Client: The target is a viral glutaredoxin: MKIEIYGIPEELFKCPGCIAAVDFCKSYSFDYEFIPVLIKDESPIGFRYDIERIDECKTRANKDTRPRQYPQIFVDDKWIGGYQTFKEKYEAGEL

My starting nanobody is: QVQLVESGGGLVQAGGSLRLSCAASGFTVSDFAIGWYRQAPGKQRELVAAIYSDGSTEYADFVKGRFTISRGNAKNTVYLQMNSLSVEDTAVYYCATRVLTRDIFDSRDYWGQGTQVTVSS

Co-folded model of the target and the binder:
């Protein structure tokens, strides 16, 4: 099972869904990749958007607009959605 | 409402020290990156130091180990300890943050009013 999490790195600011998704993967010993959509930057404050990664996420999720809420989770190249959807589908055996 | 209030500025002799405070309300200081910036007359505002949500820090090259950014979570306050001050450090010092909502494109920058630091030779 290949898991990819587009999200906000915890060092930049607290994203509870991102933290929960990573913790869920760790608790089950899943292999996962975390793909940050924000990058540390001095200007103006704290971060800038990784537009390339955001547009990649948009395209892979087959969306008309850039995803605004994170995390965005993919399992075996299929778009799943956020943490709550990922957790529910795993627990239901639907992944 | 988000508010940032700086204090601790003043007149100090070269070689001296000051401790600046940035009291925050309307958000928790550990949830977002908070930076200290300065602006001298006729110059652009520049980053001095930043503290990130995870407690990691970043300093501008001109700081050269003289300043330390920290936070007191119980007081919801970020500090800038400034040592070995020189006349080149004379500026208005601001704290600032960028607050996000659940929508990452719905962000807003908040700046304090500034506190004057004047270093005499």
């Amino acid at each position: 099972m290949k898991i990819e999490i587009y999200g906000i790195p915890e060092e930049l600011f607290k994203c509870p869904g991102c933290i929960a998704a990573v913790d869920f993967c760790k608790s089950y010993s899943f292999d996962y990749e975390f793909i940050p959509v924000l990058i540390k930057d001095e200007s103006p404050i704290g971060f800038r958007y990784d537009i390339e990664r955001i547009d990649e996420c948009k395209t892979r999720a087959n969306k008309d607009t850039r995803p605004r809420q994170y995390p965005q989770i993919f399992v075996d190249d299929k778009w799943i959605g956020g943490y709550q959807t990922f957790k529910e589908k795993y627990e239901a055996g639907e992944l | 409402q988000v508010q940032l209030v700086e204090s601790g500025g003043g007149l100090v002799q070269a070689g001296g020290s000051l401790r600046l405070s940035c009291a925050a309300s309307g958000f928790t200081v550990s949830d977002f990156a908070i930076g200290w910036y300065r602006q001298a007359p006729g110059k652009q505002r520049e980053l001095v130091a930043a503290i990130y949500s995870d407690g990691s820090t970043e300093y501008a090259d001109f700081v050269k180990g003289r300043f330390t950014i920290s936070r007191g979570n119980a007081k919801n306050t970020v500090y800038l300890q400034m040592n070995s001050l020189s006349v080149e450090d004379t500026a208005v010092y601001y704290c600032a943050t960028r607050v996000l909502t659940r929508d990452i494109f719905d962000s807003r920058d908040y700046w304090g009013q500034g506190t004057q630091v004047t270093v005499s030779s």

Where does it sit?

Consultant: Mostly on target loops. Numbering each chain sequentially, without an antibody scheme, CDR1 and CDR2 meet the target's Glu11 to Lys14, the framework lies against its Glu42 and Ile45, and CDR3 reaches its Phe47, Tyr49 and Arg68. Every structure and outcome here is computed, with nothing measured in a lab.

Client: Would the D103G variant outcompete the starting design for the target?

Consultant: No, it is predicted to lose badly. Asp103 in CDR3 rests against the target's Arg68 and forms a salt bridge with it. Glycine removes the charge and may loosen the loop, which could explain why no reliable binding pose emerges. The starting design remains the parent sequence.

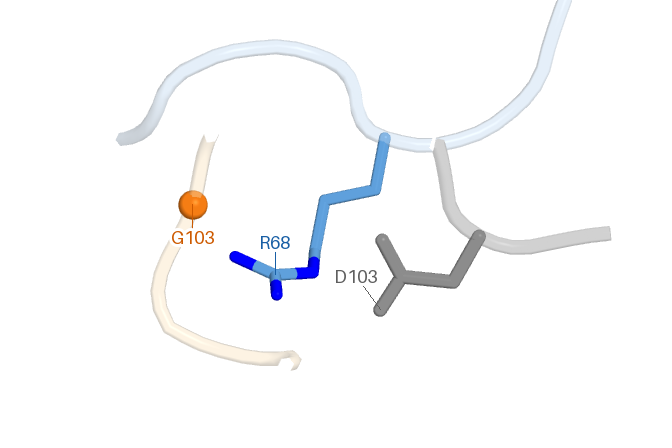
D103G laid onto the parent's pose beside target Arg68, with the old side chain gray, the new residue orange and the target blue. Each close-up shows one of several predicted models, with close polar atoms joined by dashes; the text follows the consensus of the predictions, so the two can differ.

Client: Is binding enhanced by D31Y?

Consultant: Yes, predicted binding is enhanced. This CDR1 position keeps its backbone hydrogen bond with the target's Lys14, and tyrosine now also lies against that lysine, whose hydrocarbon stem may suit a ring. Elsewhere, binder Tyr37 gains a hydrogen bond to target Ser43, and binder Leu47 and Ala50 meet target Pro44, while binder Tyr52 leaves target Leu12. D31Y is carried forward.

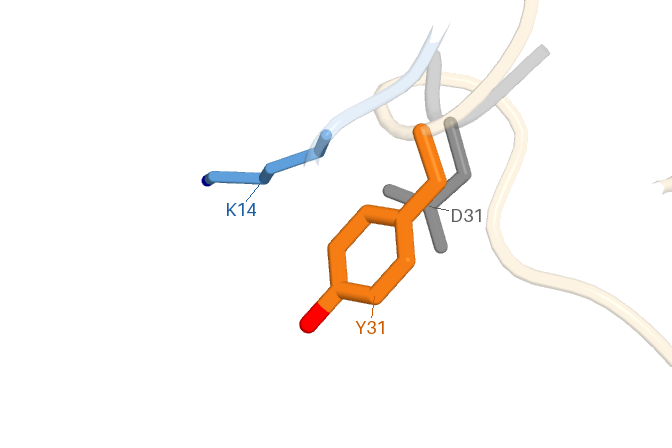
D31Y beside target Lys14.

Client: Suppose S53A is introduced. What happens to binding?

Consultant: It is expected to improve. Ser53 in CDR2 uses its hydroxyl to hydrogen-bond with the backbone of the target's Glu10 and Glu11. Alanine gives that up, keeps the main-chain bond to Glu11 and touches target Phe13. Nonpolar contact may be worth more here than bonds that water could also supply. S53A joins the parent sequence.

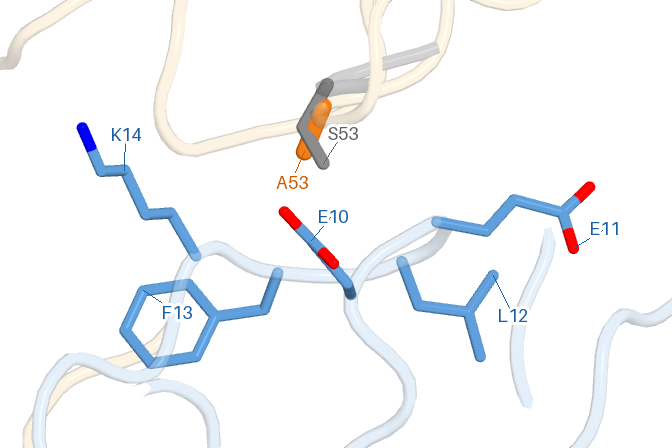
S53A with the target stretch from Glu10 to Lys14.

Client: Verdict on A33V?

Consultant: Beneficial, by prediction. Ala33 in CDR1 only grazes the target's Leu12 and Ile45, whereas valine settles against both and against Pro44. Its extra methyl groups seem to fill a hydrophobic gap, outweighing a lost hydrogen bond between binder Tyr52 and target Lys40. This substitution is kept too.

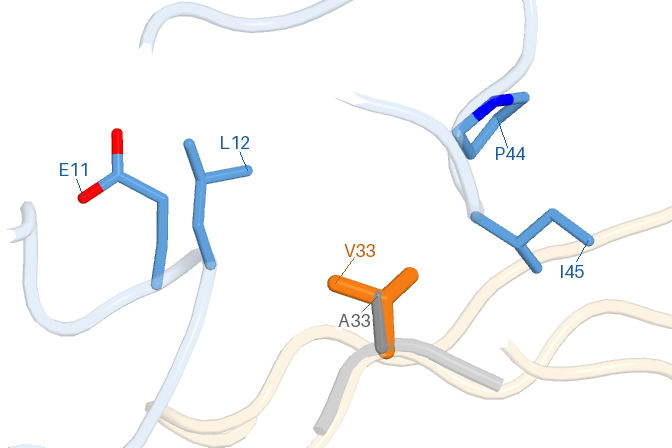
A33V among target Glu11, Leu12, Pro44 and Ile45.

Client: With I104Y, would this become a poorer binder?

Consultant: Yes, a poorer one as modelled. Ile104 in CDR3 nestles among the target's Ile8, Tyr49, Arg68 and Tyr70, and its backbone hydrogen-bonds to Tyr49 and Arg68. Tyrosine holds no stable contact, perhaps because its ring is too long for the space. Binder Val33 also shifts from target Pro44 and Ile45 to Phe47. The parent sequence stands.

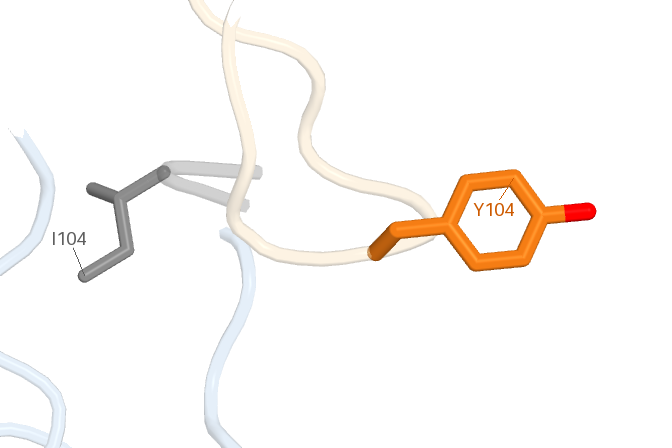
I104Y, with the parent binder laid onto the variant's pose.

Client: Would F32V outcompete the parent sequence?

Consultant: No, it is expected to lose. Both phenylalanine and valine at this CDR1 position touch the target's Phe13, so the contacts alone don't explain it. Possibly the smaller side chain covers that ring less well. Phe32 stays.

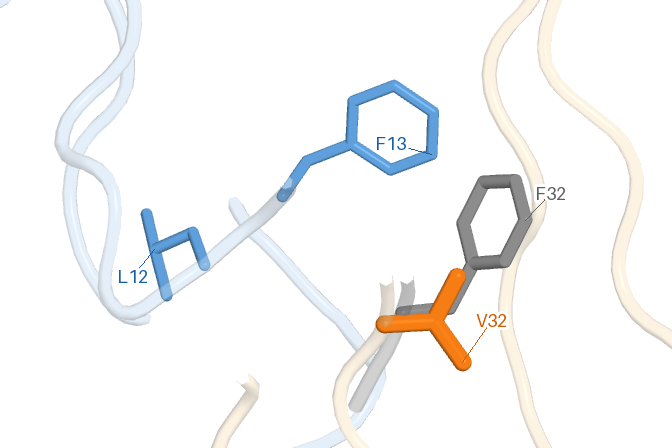
F32V beside target Leu12 and Phe13.

Client: Does Y31D enhance binding?

Consultant: No, predicted binding is greatly diminished. The restored aspartate keeps both the backbone bond and the packing with the target's Lys14, so local contacts don't account for the drop. Farther away, target Ile45 trades binder Val33 for Ala96, and binder Asp54 loses target Glu10. Tyr31 may help seat the neighbouring loops, and it is retained.

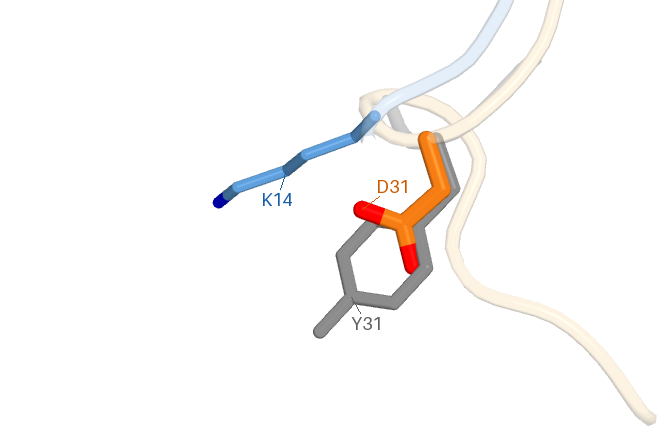
Y31D beside target Lys14.

Client: Suppose A96W goes in. What happens?

Consultant: Modelled binding weakens sharply. Ala96, at the base of CDR3, just brushes the target's Ile45, and with tryptophan the nanobody cannot be placed with confidence. A light contact need not mean spare room, and the bulky ring probably crowds the interface or the nanobody itself. Alanine stays.

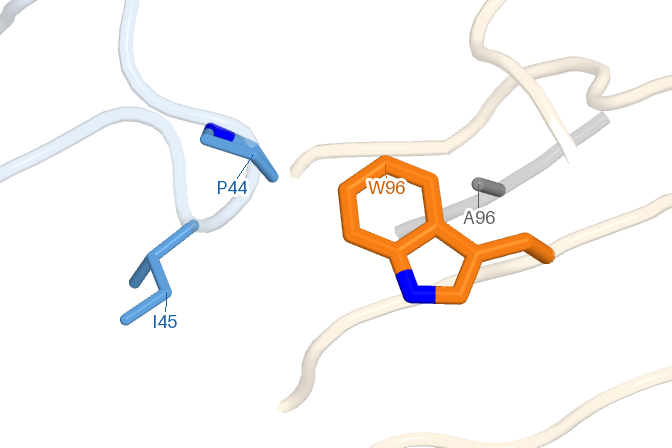
A96W near target Pro44 and Ile45.

Client: Your verdict on D103M?

Consultant: Strongly detrimental in the prediction. Methionine could in principle lie along the target's Arg68, but it cannot replace aspartate's salt bridge, and no dependable pose results. Together with the glycine variant, this suggests that the negative charge matters, beyond simply having a side chain. Asp103 remains.

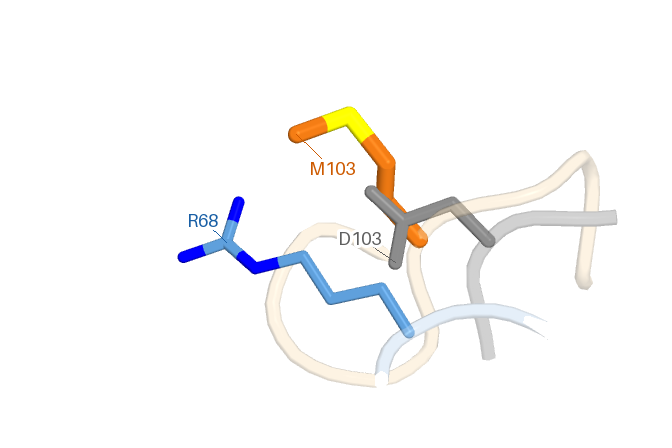
D103M beside target Arg68.

Client: Would L100N make it a poorer binder?

Consultant: Yes, it is predicted to be far poorer. Leu100 in CDR3 lies against the target's Phe13 and Phe47, linking two loops of the site. Asparagine is similar in size but polar, and those rings offer its amide little in exchange for shedding water. That may be why the pose becomes uncertain. Leucine is kept.

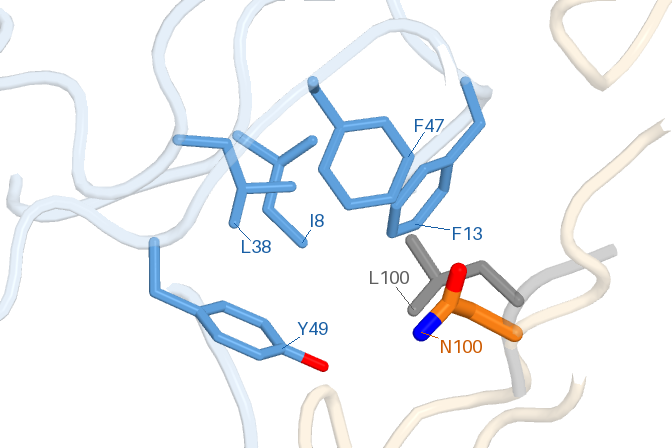
L100N with target Ile8, Phe13, Leu38, Phe47 and Tyr49.

Client: Would I104F beat the parent sequence to the target?

Consultant: No, it is computed to lose by a wide margin. Like tyrosine, phenylalanine gives up isoleucine's packing and backbone bonds around the target's Tyr49 and Arg68, and finds no lasting replacement. Since it has no hydroxyl, the ring's shape is the likelier problem. Ile104 stays.

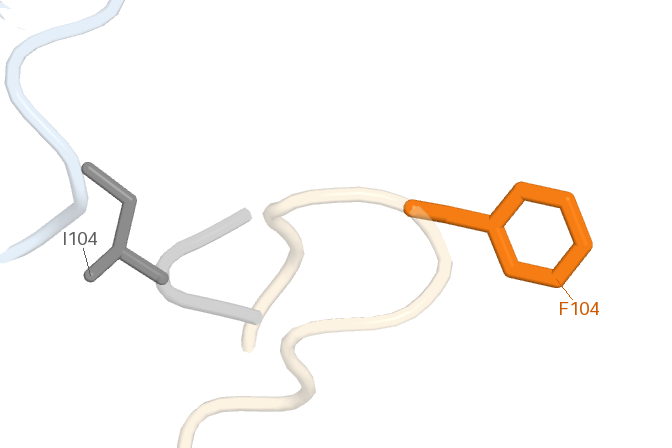
I104F, with the parent binder superposed on the variant's pose.

Client: Is binding enhanced by E58K?

Consultant: No, it is diminished in the model. Glu58 in CDR2 hardly reaches the target's Pro44, and the same is true of lysine. The charge reversal may act at longer range, but the contacts give no explanation. The parent sequence is unchanged.

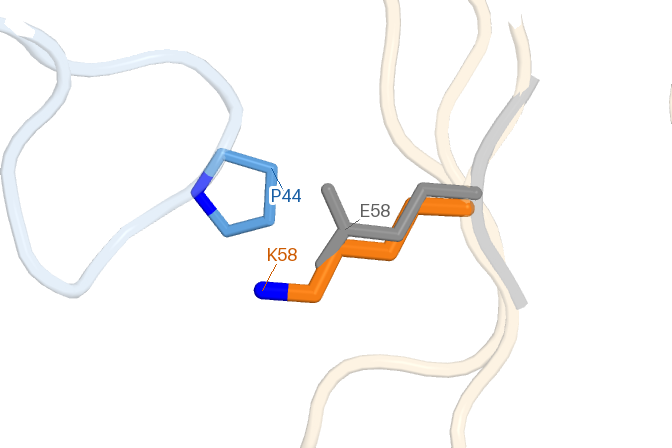
E58K near target Pro44.

Client: Suppose A53S is introduced. How does binding respond?

Consultant: It is expected to weaken. Serine regains its hydrogen bonds to the backbone of the target's Glu10 and Glu11, but loses alanine's snug contact with target Glu11 and Phe13. This mirrors S53A, so both directions favor the methyl group over extra hydrogen bonds. Ala53 is retained.

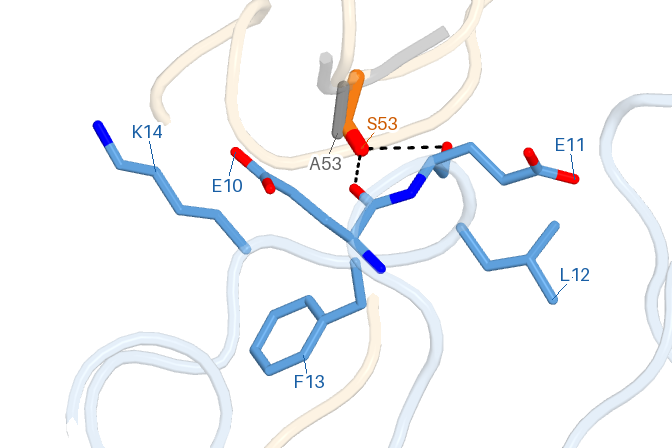
A53S with target residues Glu10 to Lys14.

Client: Verdict on I104N?

Consultant: Highly detrimental, as predicted binding goes. Asparagine makes no persistent contact where isoleucine sits among the target's Ile8, Tyr49, Arg68 and Tyr70, and binder Val33, Leu47 and Ala50 all come off target Pro44. With both rings and a small amide disfavored, this pocket appears to want a compact aliphatic group. Isoleucine stays.

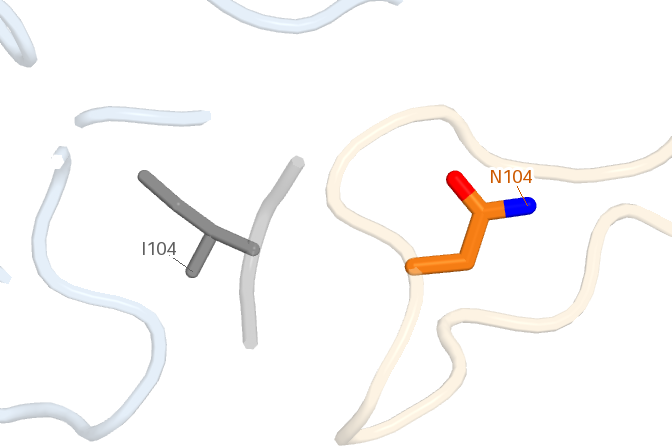
I104N, with the parent binder overlaid on the variant's pose.

Client: With R98W present, would it bind more poorly?

Consultant: Yes, much more poorly by prediction. Arg98 in CDR3 leans on the target's Phe47 and hydrogen-bonds to its backbone. Tryptophan yields no trustworthy pose, presumably because a rigid ring cannot match arginine's flexible reach and donor geometry. The substitution is dropped.

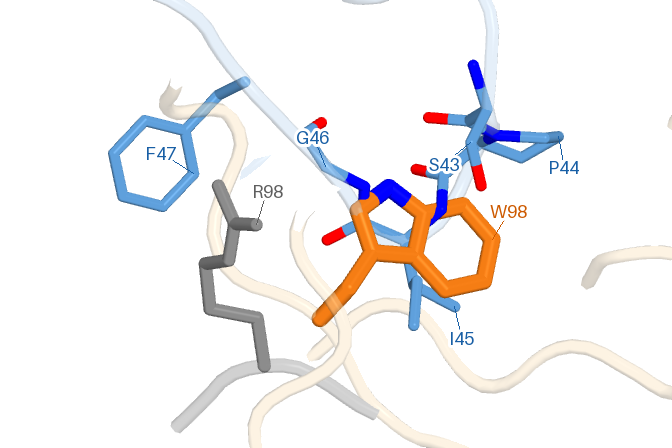
R98W laid onto the parent's pose, with target Ser43 to Phe47.

Client: Would F32E outcompete the parent sequence?

Consultant: No, it is predicted to fall far behind. Glutamate puts a charge where the binder's Phe32 meets the target's Phe13, and no clear pose remains. Valine at least preserves that contact, which suggests that this position needs to be nonpolar and does best with a ring. Phe32 is kept.

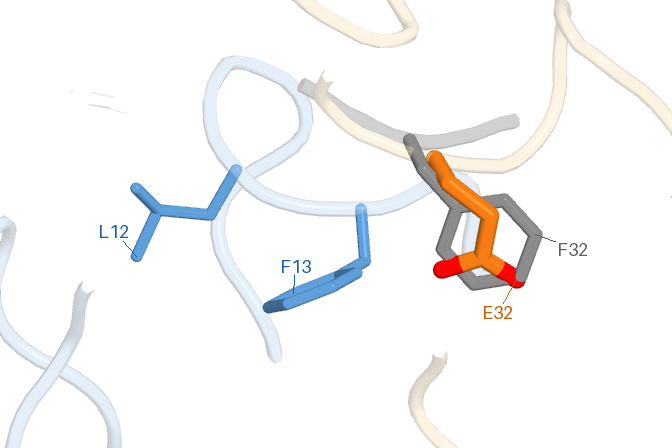
F32E beside target Leu12 and Phe13.

Client: Which design comes out best overall?

Consultant: D31Y+A33V+S53A, which has a confidently modelled interface and is predicted to bind far better than the start: QVQLVESGGGLVQAGGSLRLSCAASGFTVSYFVIGWYRQAPGKQRELVAAIYADGSTEYADFVKGRFTISRGNAKNTVYLQMNSLSVEDTAVYYCATRVLTRDIFDSRDYWGQGTQVTVSS

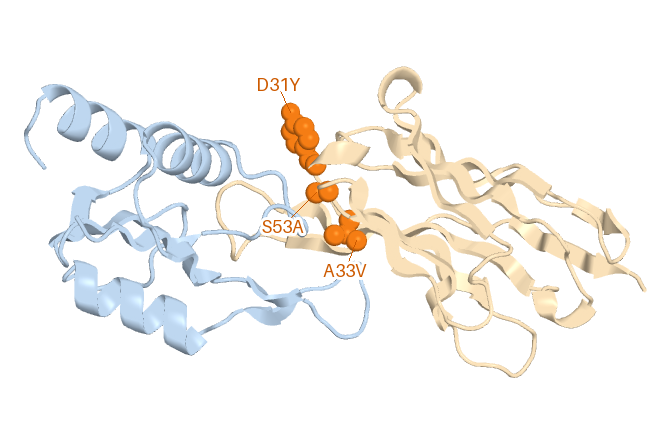
The final complex, with the target pale blue, the binder pale orange and the side chains that differ from the start as orange spheres.

Client: What does this target want from a binder?

Consultant: The predictions favor a CDR3 with a negative charge at 103 for the target's Arg68, isoleucine at 104 for the pocket by its Tyr49, leucine at 100 across its Phe13 and Phe47, and arginine at 98 to reach its Phe47 backbone. Binder Phe105 also covers target Tyr49, Ile54, Arg66 and Arg68, though no variant tests it.

In the other loops they favor closely fitted, largely nonpolar side chains: tyrosine at 31 against the target's Lys14, phenylalanine at 32 and alanine at 53 against its Phe13, and valine at 33 among its Leu12, Pro44 and Ile45. They argue against bulk at 96, rings at 98 or 104, uncharged residues at 103, aspartate at 31, lysine at 58, and polar side chains at 32, 53, 100 or 104.